The target, a head-tail joining protein from a viral metagenome: MSEPAVLELELPLERFNMVAAGLQFVIGRPDTEEWLYLLWDKHFDEVLCRCGDMTARVKCVRVFYDDHIKLNKWRIELGKVIATENWGEANPVDIILESTVLG

The starting binder, a nanobody: DVQLVESGGGLVQPGGSLRLSCAASESGFILKSVAWYRQGPGEQRELVAVILDGGATAYADSVKGRFTISRDNAKNMVYLLMSNLRPEDTAVYYCNRGRDGPWGQGTQVTVSS

This is the structural model for those sequences.
């Protein structure tokens, strides 16, 4: 049996939270040599996003190159969130901010 | 269903050079983004180099500094210049437009003393 093909991405906290919440549908990456080599003609089943010790594993709908935009021409289209690790437990700022609204 | 045709392979000694060529099988088909792959004996096919329509390139770490992918749009050709060849570069080399295009027969490169 083959394992799913997984694209691993490091994300800043704000982008990671959007992905983990199922609110980020496309991630862009630049057309640097490293991204071209990594993404050229590759099929991915899933994207594993990381931020510190947190992970979010999501379906990969497709990866494509958009030559009609100026920045982040590699487009990684995301599907549903499959699983998260350490998310919510490691993000107390959102809880604190919601609590202070009452004061 | 346009096939790409590889040529320019051969037997060379270590340290030698070869230039591989990649052409479309049908006249009138314009090459866009093209990649070179290689497959050694008992190995899986691996990406060696890629050149996009706009000219951006990328290389496998194992060939950086030794191989150069280039294109000549006037001749509708893509090339792989291989320099300082080593025995581990021995493989059948293929060019391809991506996973939706058919594979050609490839061209054998053999590096042996």
């Amino acid at each position: 049996m083959s394992e799913p093909a997984v694209l691993e991405l490091e994300l800043p906290l704000e982008r990671f939270n959007m992905v983990a919440a199922g609110l980020q549908f496309v991630i862009g990456r630049p057309d640097t040599e490293e991204w071209l080599y990594l993404l050229w003609d590759k099929h991915f089943d899933e994207v594993l996003c990381r931020c510190g010790d947190m992970t979010a594993r999501v379906k990969c709908v497709r990866v494509f190159y958009d030559d009609h935009i100026k920045l982040n021409k590699w487009r990684i289209e995301l599907g549903k969130v499959i699983a998260t690790e350490n998310w919510g437990e490691a993000n107390p700022v959102d809880i604190i901010l919601e609590s202070t609204v009452l004061g | 269903d346009v096939q790409l045709v590889e040529s320019g392979g051969g037997l060379v000694q270590p340290g030698g050079s070869l230039r591989l060529s990649c052409a479309a099988s049908e006249s009138g088909f314009i090459l866009k983004s093209v990649a070179w792959y290689r497959q050694g004996p008992g190995e899986q096919r691996e990406l060696v180099a890629v050149i996009l329509d706009g000219g951006a390139t990328a290389y496998a770490d194992s060939v950086k500094g030794r191989f150069t992918i280039s294109r000549d749009n006037a001749k509708n050709m893509v090339y792989l210049l291989m320099s300082n060849l080593r025995p581990e570069d021995t493989a059948v080399y293929y060019c391809n437009r991506g996973r939706d295009g058919p594979w050609g027969q490839g061209t054998q490169v053999t590096v042996s003393s």

The site centered on the target's Trp40, just beyond a helix carrying Glu33, Leu36 and Tyr37. The binder's Ser33, Ala35, Leu47, Val50 and Leu52 gathered around that tryptophan, while its own framework Tyr37 hydrogen-bonded to target Trp40 and Asp41. CDR2 lay along the helix, binder Lys64 paired with target Glu33, and Arg99 in CDR3 reached target Asp41. Numbering is sequential along each chain and follows no antibody scheme. Every structure and effect on binding here was computed, not measured.

Trial 1 made the CDR1 replacement p.Ser33Thr and gave a far poorer predicted binder than the start. The serine had rested against target Trp40, and the variant could not be placed with confidence. An extra methyl may have crowded the indole in this arrangement, but there were no reliable contacts to confirm that.

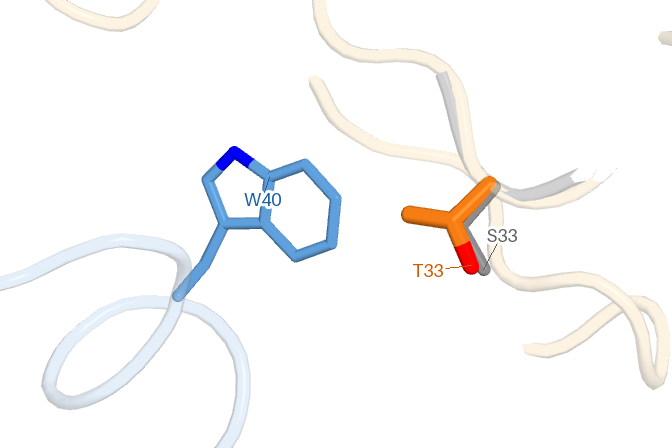
The p.Ser33Thr variant laid onto the earlier pose near target Trp40, with the old side chain gray, the new one orange and the target's residues blue. Only one of the repeated predictions is pictured each time, with dashes for its possible hydrogen bonds; the discussion ignores those that don't recur across predictions.

Trial 2, p.Ser33Gly/p.Leu52Ile, was predicted to be harmless but no improvement, and was not kept. Glycine gave up most of the contact with target Trp40, while isoleucine in CDR2 covered target Leu36, Trp40 and Tyr65 as leucine had. Preserving that hydrophobic cover probably made the pair tolerable.

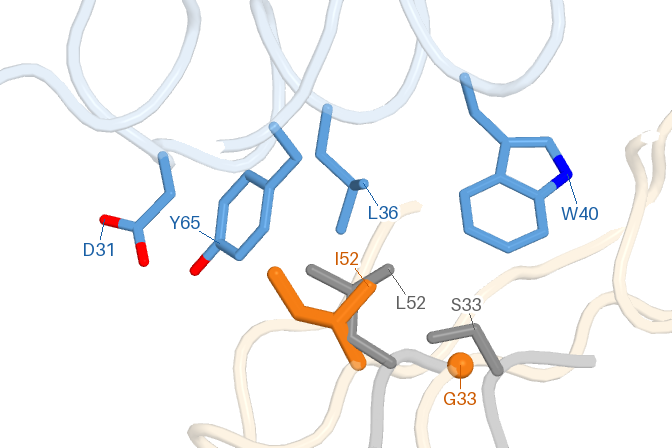
Replacements p.Ser33Gly/p.Leu52Ile with target Asp31, Leu36, Trp40 and Tyr65.

In trial 3, p.Tyr59Ser/p.Gly98Tyr underperformed the start in silico. The backbone of Tyr59 in CDR2 had hydrogen-bonded to target Glu33, and Gly98 in CDR3 had grazed target Trp40 and Asp41. No dependable pose emerged, so the cost of removing one ring could not be separated from that of adding another.

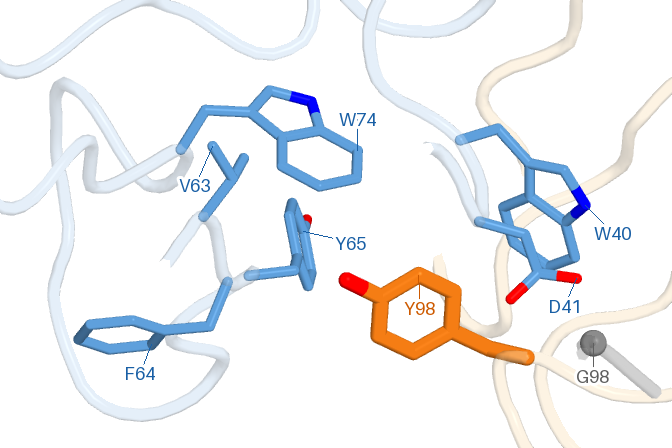
The p.Gly98Tyr replacement near target Trp40, Asp41, Tyr65 and Trp74.

Trial 4 tested p.Ala35Pro/p.Tyr59Ser, which was computed to be strongly unfavorable. Ala35 in CDR1 had sat against target Trp40, and binder Tyr59 had bonded to target Glu33; the variant's placement was uncertain. Proline lacks an amide hydrogen and may have disturbed the binder's strand, although it was not tested alone.

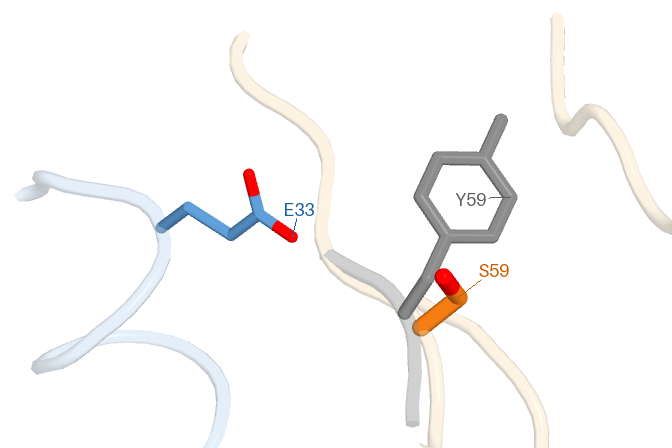
The p.Tyr59Ser replacement beside target Glu33.

Trial 5 combined p.Phe29Tyr/p.Gly98Arg/p.Arg99Ser and produced a poorer predicted binder. Phe29 in CDR1 had no consistent partner, binder Gly98 only brushed the target, and binder Arg99 had met target Asp41 and His43. Without a trustworthy new pose, the contacts did not explain the loss.

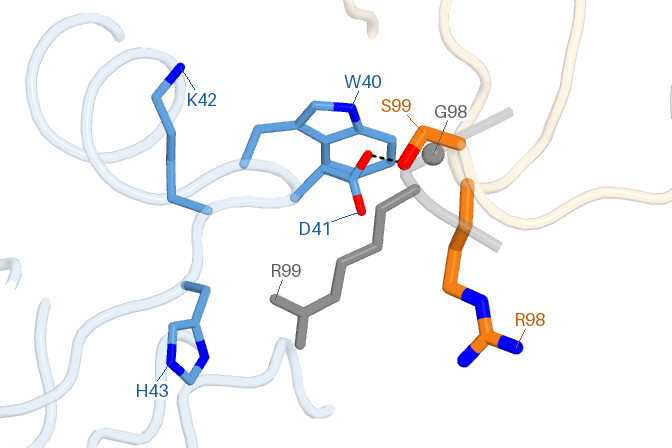
Replacements p.Gly98Arg/p.Arg99Ser with target Trp40, Asp41, Lys42 and His43.

Trial 6, p.Ala56Arg in CDR2, outperformed the start in silico and became the running best. Alanine had scarcely reached target Leu36. Arginine lay against target Asp31, Thr32 and Leu36, forming a salt bridge with Asp31 and a hydrogen bond to its backbone. A long, positive side chain apparently suited this acidic loop, enough to outweigh binder Arg99's lost packing against target Asp41.

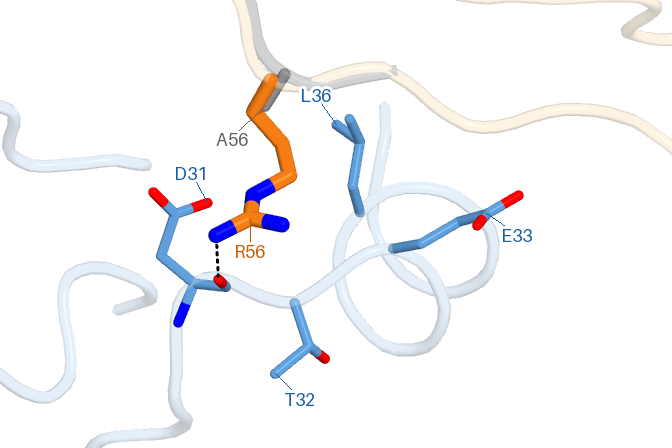
The p.Ala56Arg replacement with target Asp31, Thr32, Glu33 and Leu36.

In trial 7, p.Leu52Met/p.Arg56Tyr/p.Ala58Leu was predicted to be very harmful. These CDR2 positions had spanned the target from Asp31 across the helix to Trp40 and Tyr65, and the variant found no convincing placement. Tyrosine could not preserve the salt bridge, but altered packing at either of the other positions might have mattered as much.

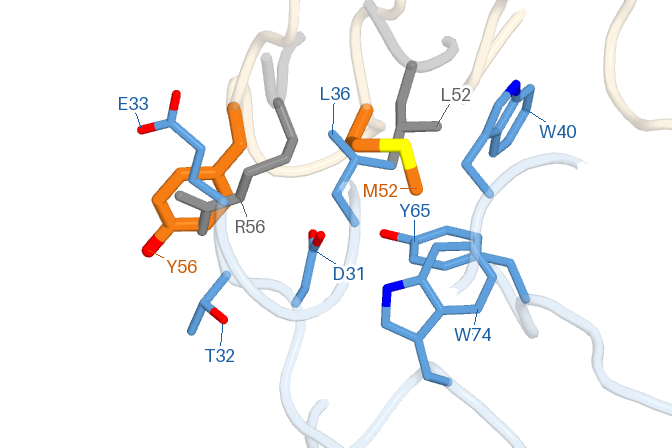
Replacements p.Leu52Met/p.Arg56Tyr near target Asp31, Leu36, Trp40 and Tyr65.

Trial 8 introduced p.Val34Pro/p.Arg97Gly/p.Arg99Lys and underperformed badly in silico. Binder Val34 and Arg97 had only skimmed target Trp40, and their successors made no lasting contact. Binder Arg99 had hydrogen-bonded to target Asp41 and Lys42, whereas lysine hardly reached Asp41. The binder's unchanged Ala35 and Tyr37 also lost, respectively, their packing and hydrogen bond with target Trp40, suggesting that the disturbance spread into the center of the interface.

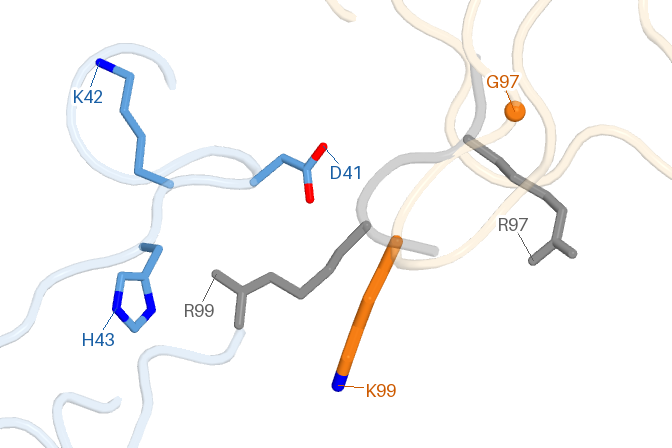
Replacements p.Arg97Gly/p.Arg99Lys with target Asp41, Lys42 and His43.

Trial 9, p.Asp53Ser in CDR2, left predicted binding about the same and was not carried forward. Neither side chain engaged the target consistently in this design, which probably explains why removing the charge mattered so little.

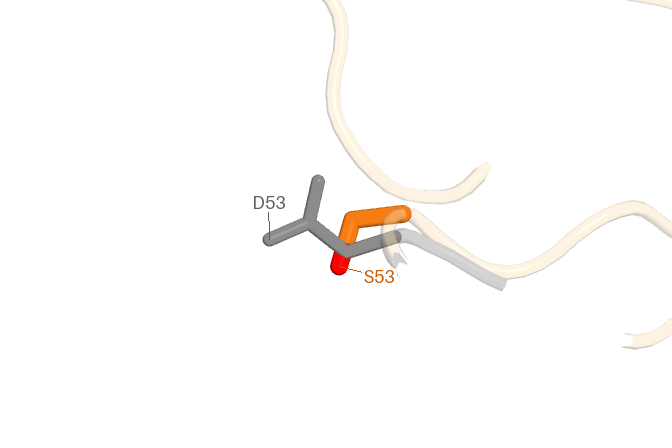
The p.Asp53Ser replacement, with no target residue close enough to draw.

In trial 10, p.Ser33Gly/p.Asn96Tyr/p.Arg97Leu was computed to be roughly neutral, and the running best stood. Glycine again loosened the contact with target Trp40. Both CDR3 positions remained at the fringe of that tryptophan, with the new tyrosine also grazing target Asp41, so the added hydrophobic surface seems to have found little to cover.

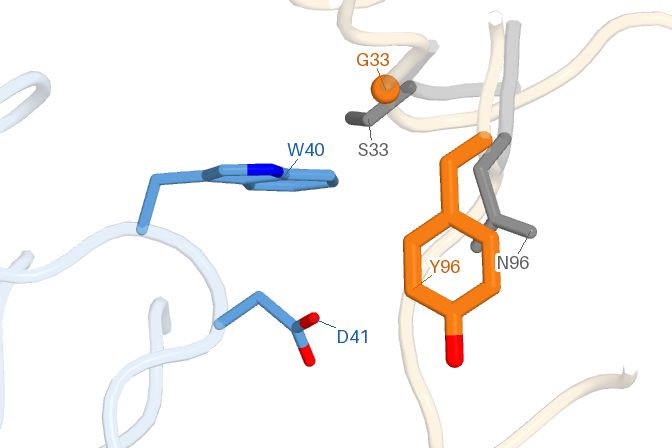
Replacements p.Ser33Gly/p.Asn96Tyr beside target Trp40 and Asp41.

Trial 11 made p.Ala58Val/p.Tyr59Arg/p.Asn96Met, yielding a much poorer predicted binder. Binder Ala58 had fitted against target Glu33, Leu36 and Tyr37, with the neighboring backbone bonded to Glu33, while binder Asn96 was peripheral. A beta-branched valine might sit awkwardly against the helix, but with an unreliable pose and accompanying changes, that remained a guess.

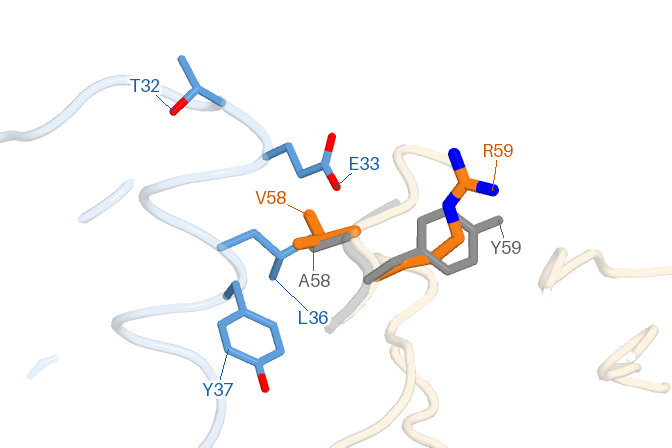
Replacements p.Ala58Val/p.Tyr59Arg laid onto the earlier pose, with target Thr32, Glu33, Leu36 and Tyr37.

Trial 12 made p.Gly54Ser/p.Arg56Ile/p.Ala58Met, yielding a better predicted binder and a new running best. Where glycine had offered no stable contact, binder Ser54 hydrogen-bonded to target Asp31 and Tyr65. Isoleucine surrendered the salt bridge but lay against target Asp31, Thr32 and Glu33. Methionine kept target Leu36 and Tyr37 and exchanged Glu33 for Trp40, a sensible match for a flexible, nonpolar chain.

Contacts outside CDR2 shifted too. Binder Lys32 and Ser33 engaged target Asp67, and binder Tyr37 settled against target Asp41, while binder Ser33 left target Trp40 and binder Leu47 left target Tyr37. No single replacement could be credited with the gain.

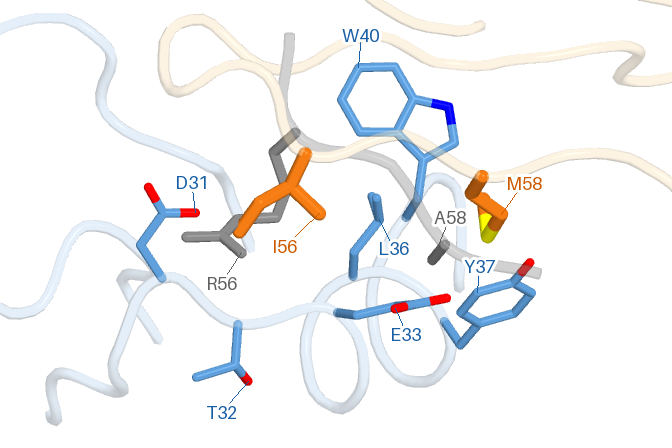
Replacements p.Arg56Ile/p.Ala58Met with target Asp31, Thr32, Glu33, Leu36, Tyr37 and Trp40.

Trial 13, p.Ser33His/p.Thr57His/p.Met58Ile, was predicted to be harmful. Binder His33 kept the hydrogen bond to target Asp67 and added contact with Trp40, while binder position 57 stayed marginal. Isoleucine touched the helix but fell short of target Trp40. Binder Leu52 also lost that tryptophan, binder Ser54 lost its bond to target Tyr65, and binder Asp53 bonded to Tyr65 instead, close to the target's likewise negative Asp31. Thinner CDR2 packing on the indole and charge repulsion could both have contributed.

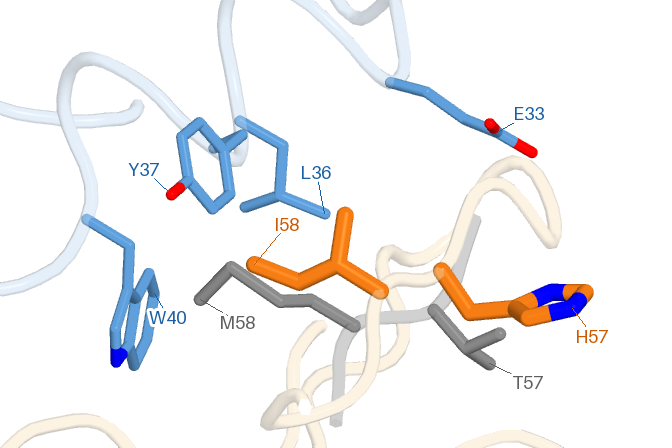
Replacements p.Thr57His/p.Met58Ile with target Glu33, Leu36, Tyr37 and Trp40.

In trial 14, p.Ser54Ile/p.Tyr59Phe underperformed the running best in silico. Isoleucine touched target Asp31 but could not reproduce serine's hydrogen bonds to Asp31 and Tyr65. Binder Ile56 lost that aspartate, and binder Asp53 approached it. New hydrogen bonds from the backbone of binder Phe59 to target Tyr37, and from CDR1 to target Asp67, apparently did not compensate.

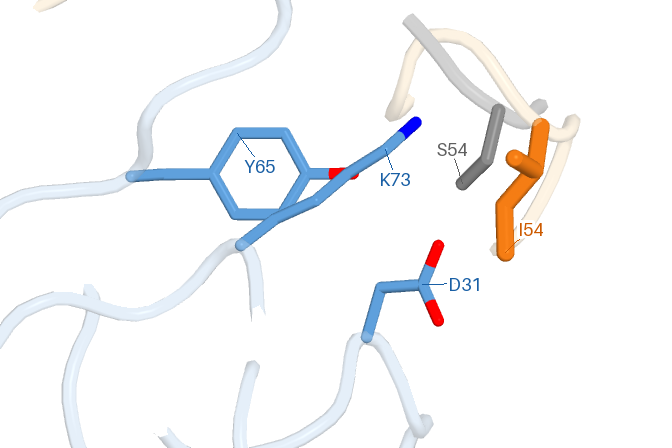
The p.Ser54Ile replacement near target Asp31, Tyr65 and Lys73.

Trial 15 tested p.Arg99Ser alone; it was computed to make little difference and was not adopted. The binder's backbone hydrogen bond to target Asp41 survived, and a serine hydrogen bond took the place of the salt bridge. The positive charge therefore seemed dispensable here.

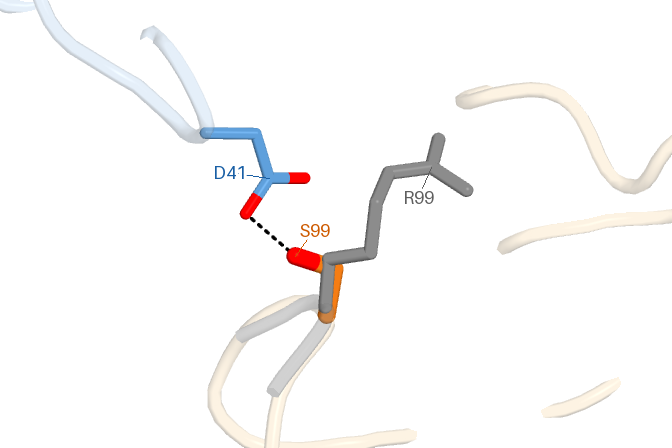
The p.Arg99Ser replacement beside target Asp41.

Trial 16 brought in p.Ile56Arg/p.Met58Glu/p.Gly98Asn, a combination computed to be highly unfavorable. No credible pose remained. Arginine had served at binder position 56 before, so suspicion fell more on glutamate, which put a charge where methionine had covered target Leu36, Tyr37 and Trp40. The loss of binder Gly98, near target Trp40 and Asp41, could also have been responsible.

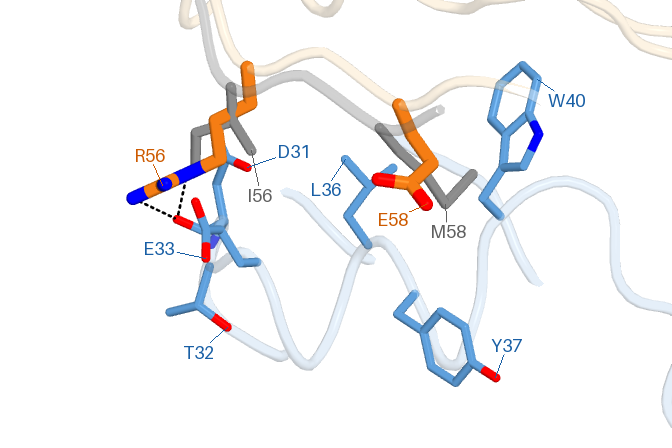
Replacements p.Ile56Arg/p.Met58Glu near target Asp31, Glu33, Leu36, Tyr37 and Trp40.

Trial 17, p.Met58Phe, gave a far poorer predicted binder. The ring retained target Leu36 and Tyr37 but missed Trp40. Binder Ser54 lost its bond to target Tyr65, and binder Asp53 drew near target Asp31, although CDR1 gained hydrogen bonds to target Asp67. Hydrophobicity alone was evidently insufficient, and the rigid ring probably could not follow methionine's path without displacing CDR2.

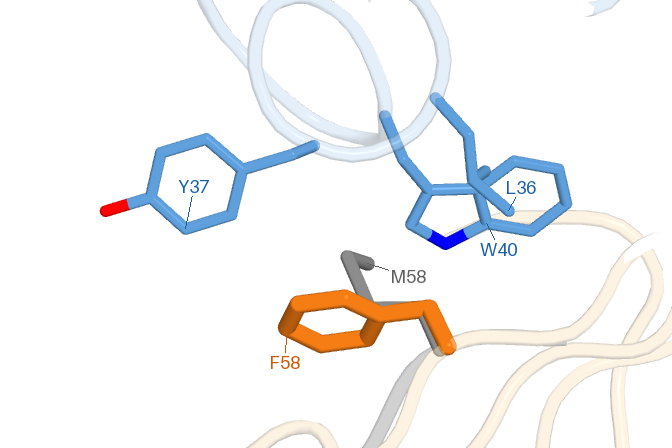
The p.Met58Phe replacement with target Leu36, Tyr37 and Trp40.

In trial 18, p.Lys32Arg/p.Ser33Thr in CDR1 was predicted to be helpful and was kept. Arginine lay against target Asp67 and His68, as lysine had. Threonine retained the hydrogen bond to target Asp67, added another through its backbone, and leaned on Trp40 in place of Tyr65. Binder Leu52 reached target Trp74, and binder Asp53 formed a salt bridge with target Lys73 while meeting the like-charged Asp67; binder Val50 lost target Leu36.

The same threonine had been predicted to be very harmful in trial 1. The remodeled CDR2 may have made room for it, or the neighboring arginine may have helped, and these trials could not distinguish the two.

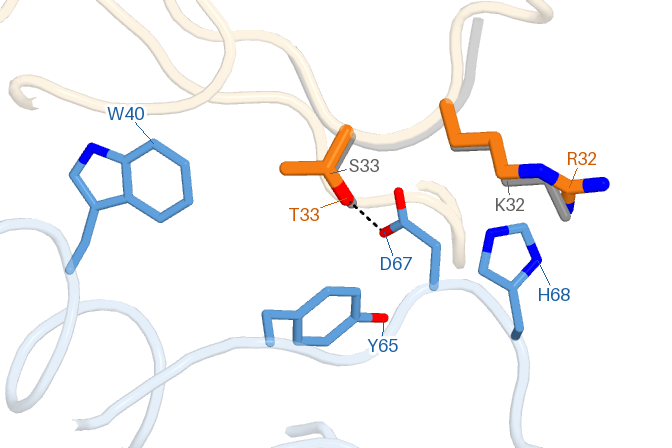
Replacements p.Lys32Arg/p.Ser33Thr with target Trp40, Tyr65, Asp67 and His68.

That design was the best overall and a far better predicted binder than the start, with a confidently modeled interface. It carried p.Lys32Arg/p.Ser33Thr/p.Gly54Ser/p.Ala56Ile/p.Ala58Met.

Its sequence: DVQLVESGGGLVQPGGSLRLSCAASESGFILRTVAWYRQGPGEQRELVAVILDSGITMYADSVKGRFTISRDNAKNMVYLLMSNLRPEDTAVYYCNRGRDGPWGQGTQVTVSS

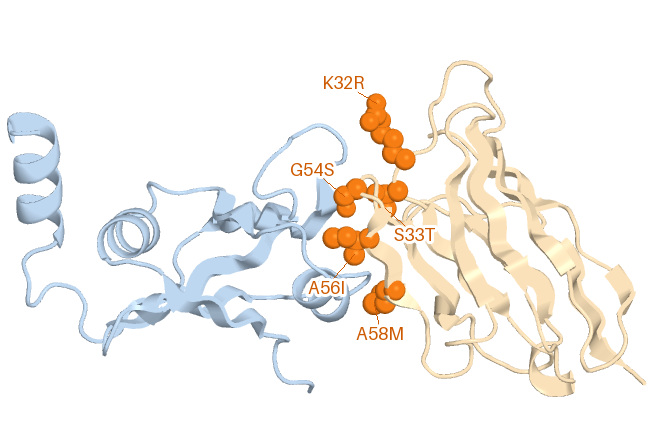
The whole final complex, with the target pale blue, the binder pale orange and the side chains that differ from the start as orange spheres.

The predictions favored a binder that enclosed target Trp40 with mostly nonpolar side chains: Ala35, Leu47, Val50, an aliphatic residue at 52 and a flexible methionine at 58, the last also covering the target helix. Around this core they favored polar partners for the target's aspartates. Binder Tyr37 and the backbone at 99 held target Asp41, with either arginine or serine acceptable at 99. A small hydroxyl at binder position 54 linked target Asp31 and Tyr65, while binder position 56 reached the same aspartate with arginine or, alongside Ser54 and Met58, isoleucine. With that CDR2 in place, the predictions favored binder Arg32 and Thr33 together against the target's Asp67 and His68 loop.

The clearest things to avoid were phenylalanine at binder position 58 and threonine at 33 on its own in the starting design. Proline at binder position 34 or 35, isoleucine at 54, a branched or acidic residue at 58, and any replacement of Gly98 appeared only in poorer predicted binders, though always alongside other changes. Poses that brought binder Asp53 toward target Asp31 were also disfavored, whereas the best predicted design paired it with target Lys73.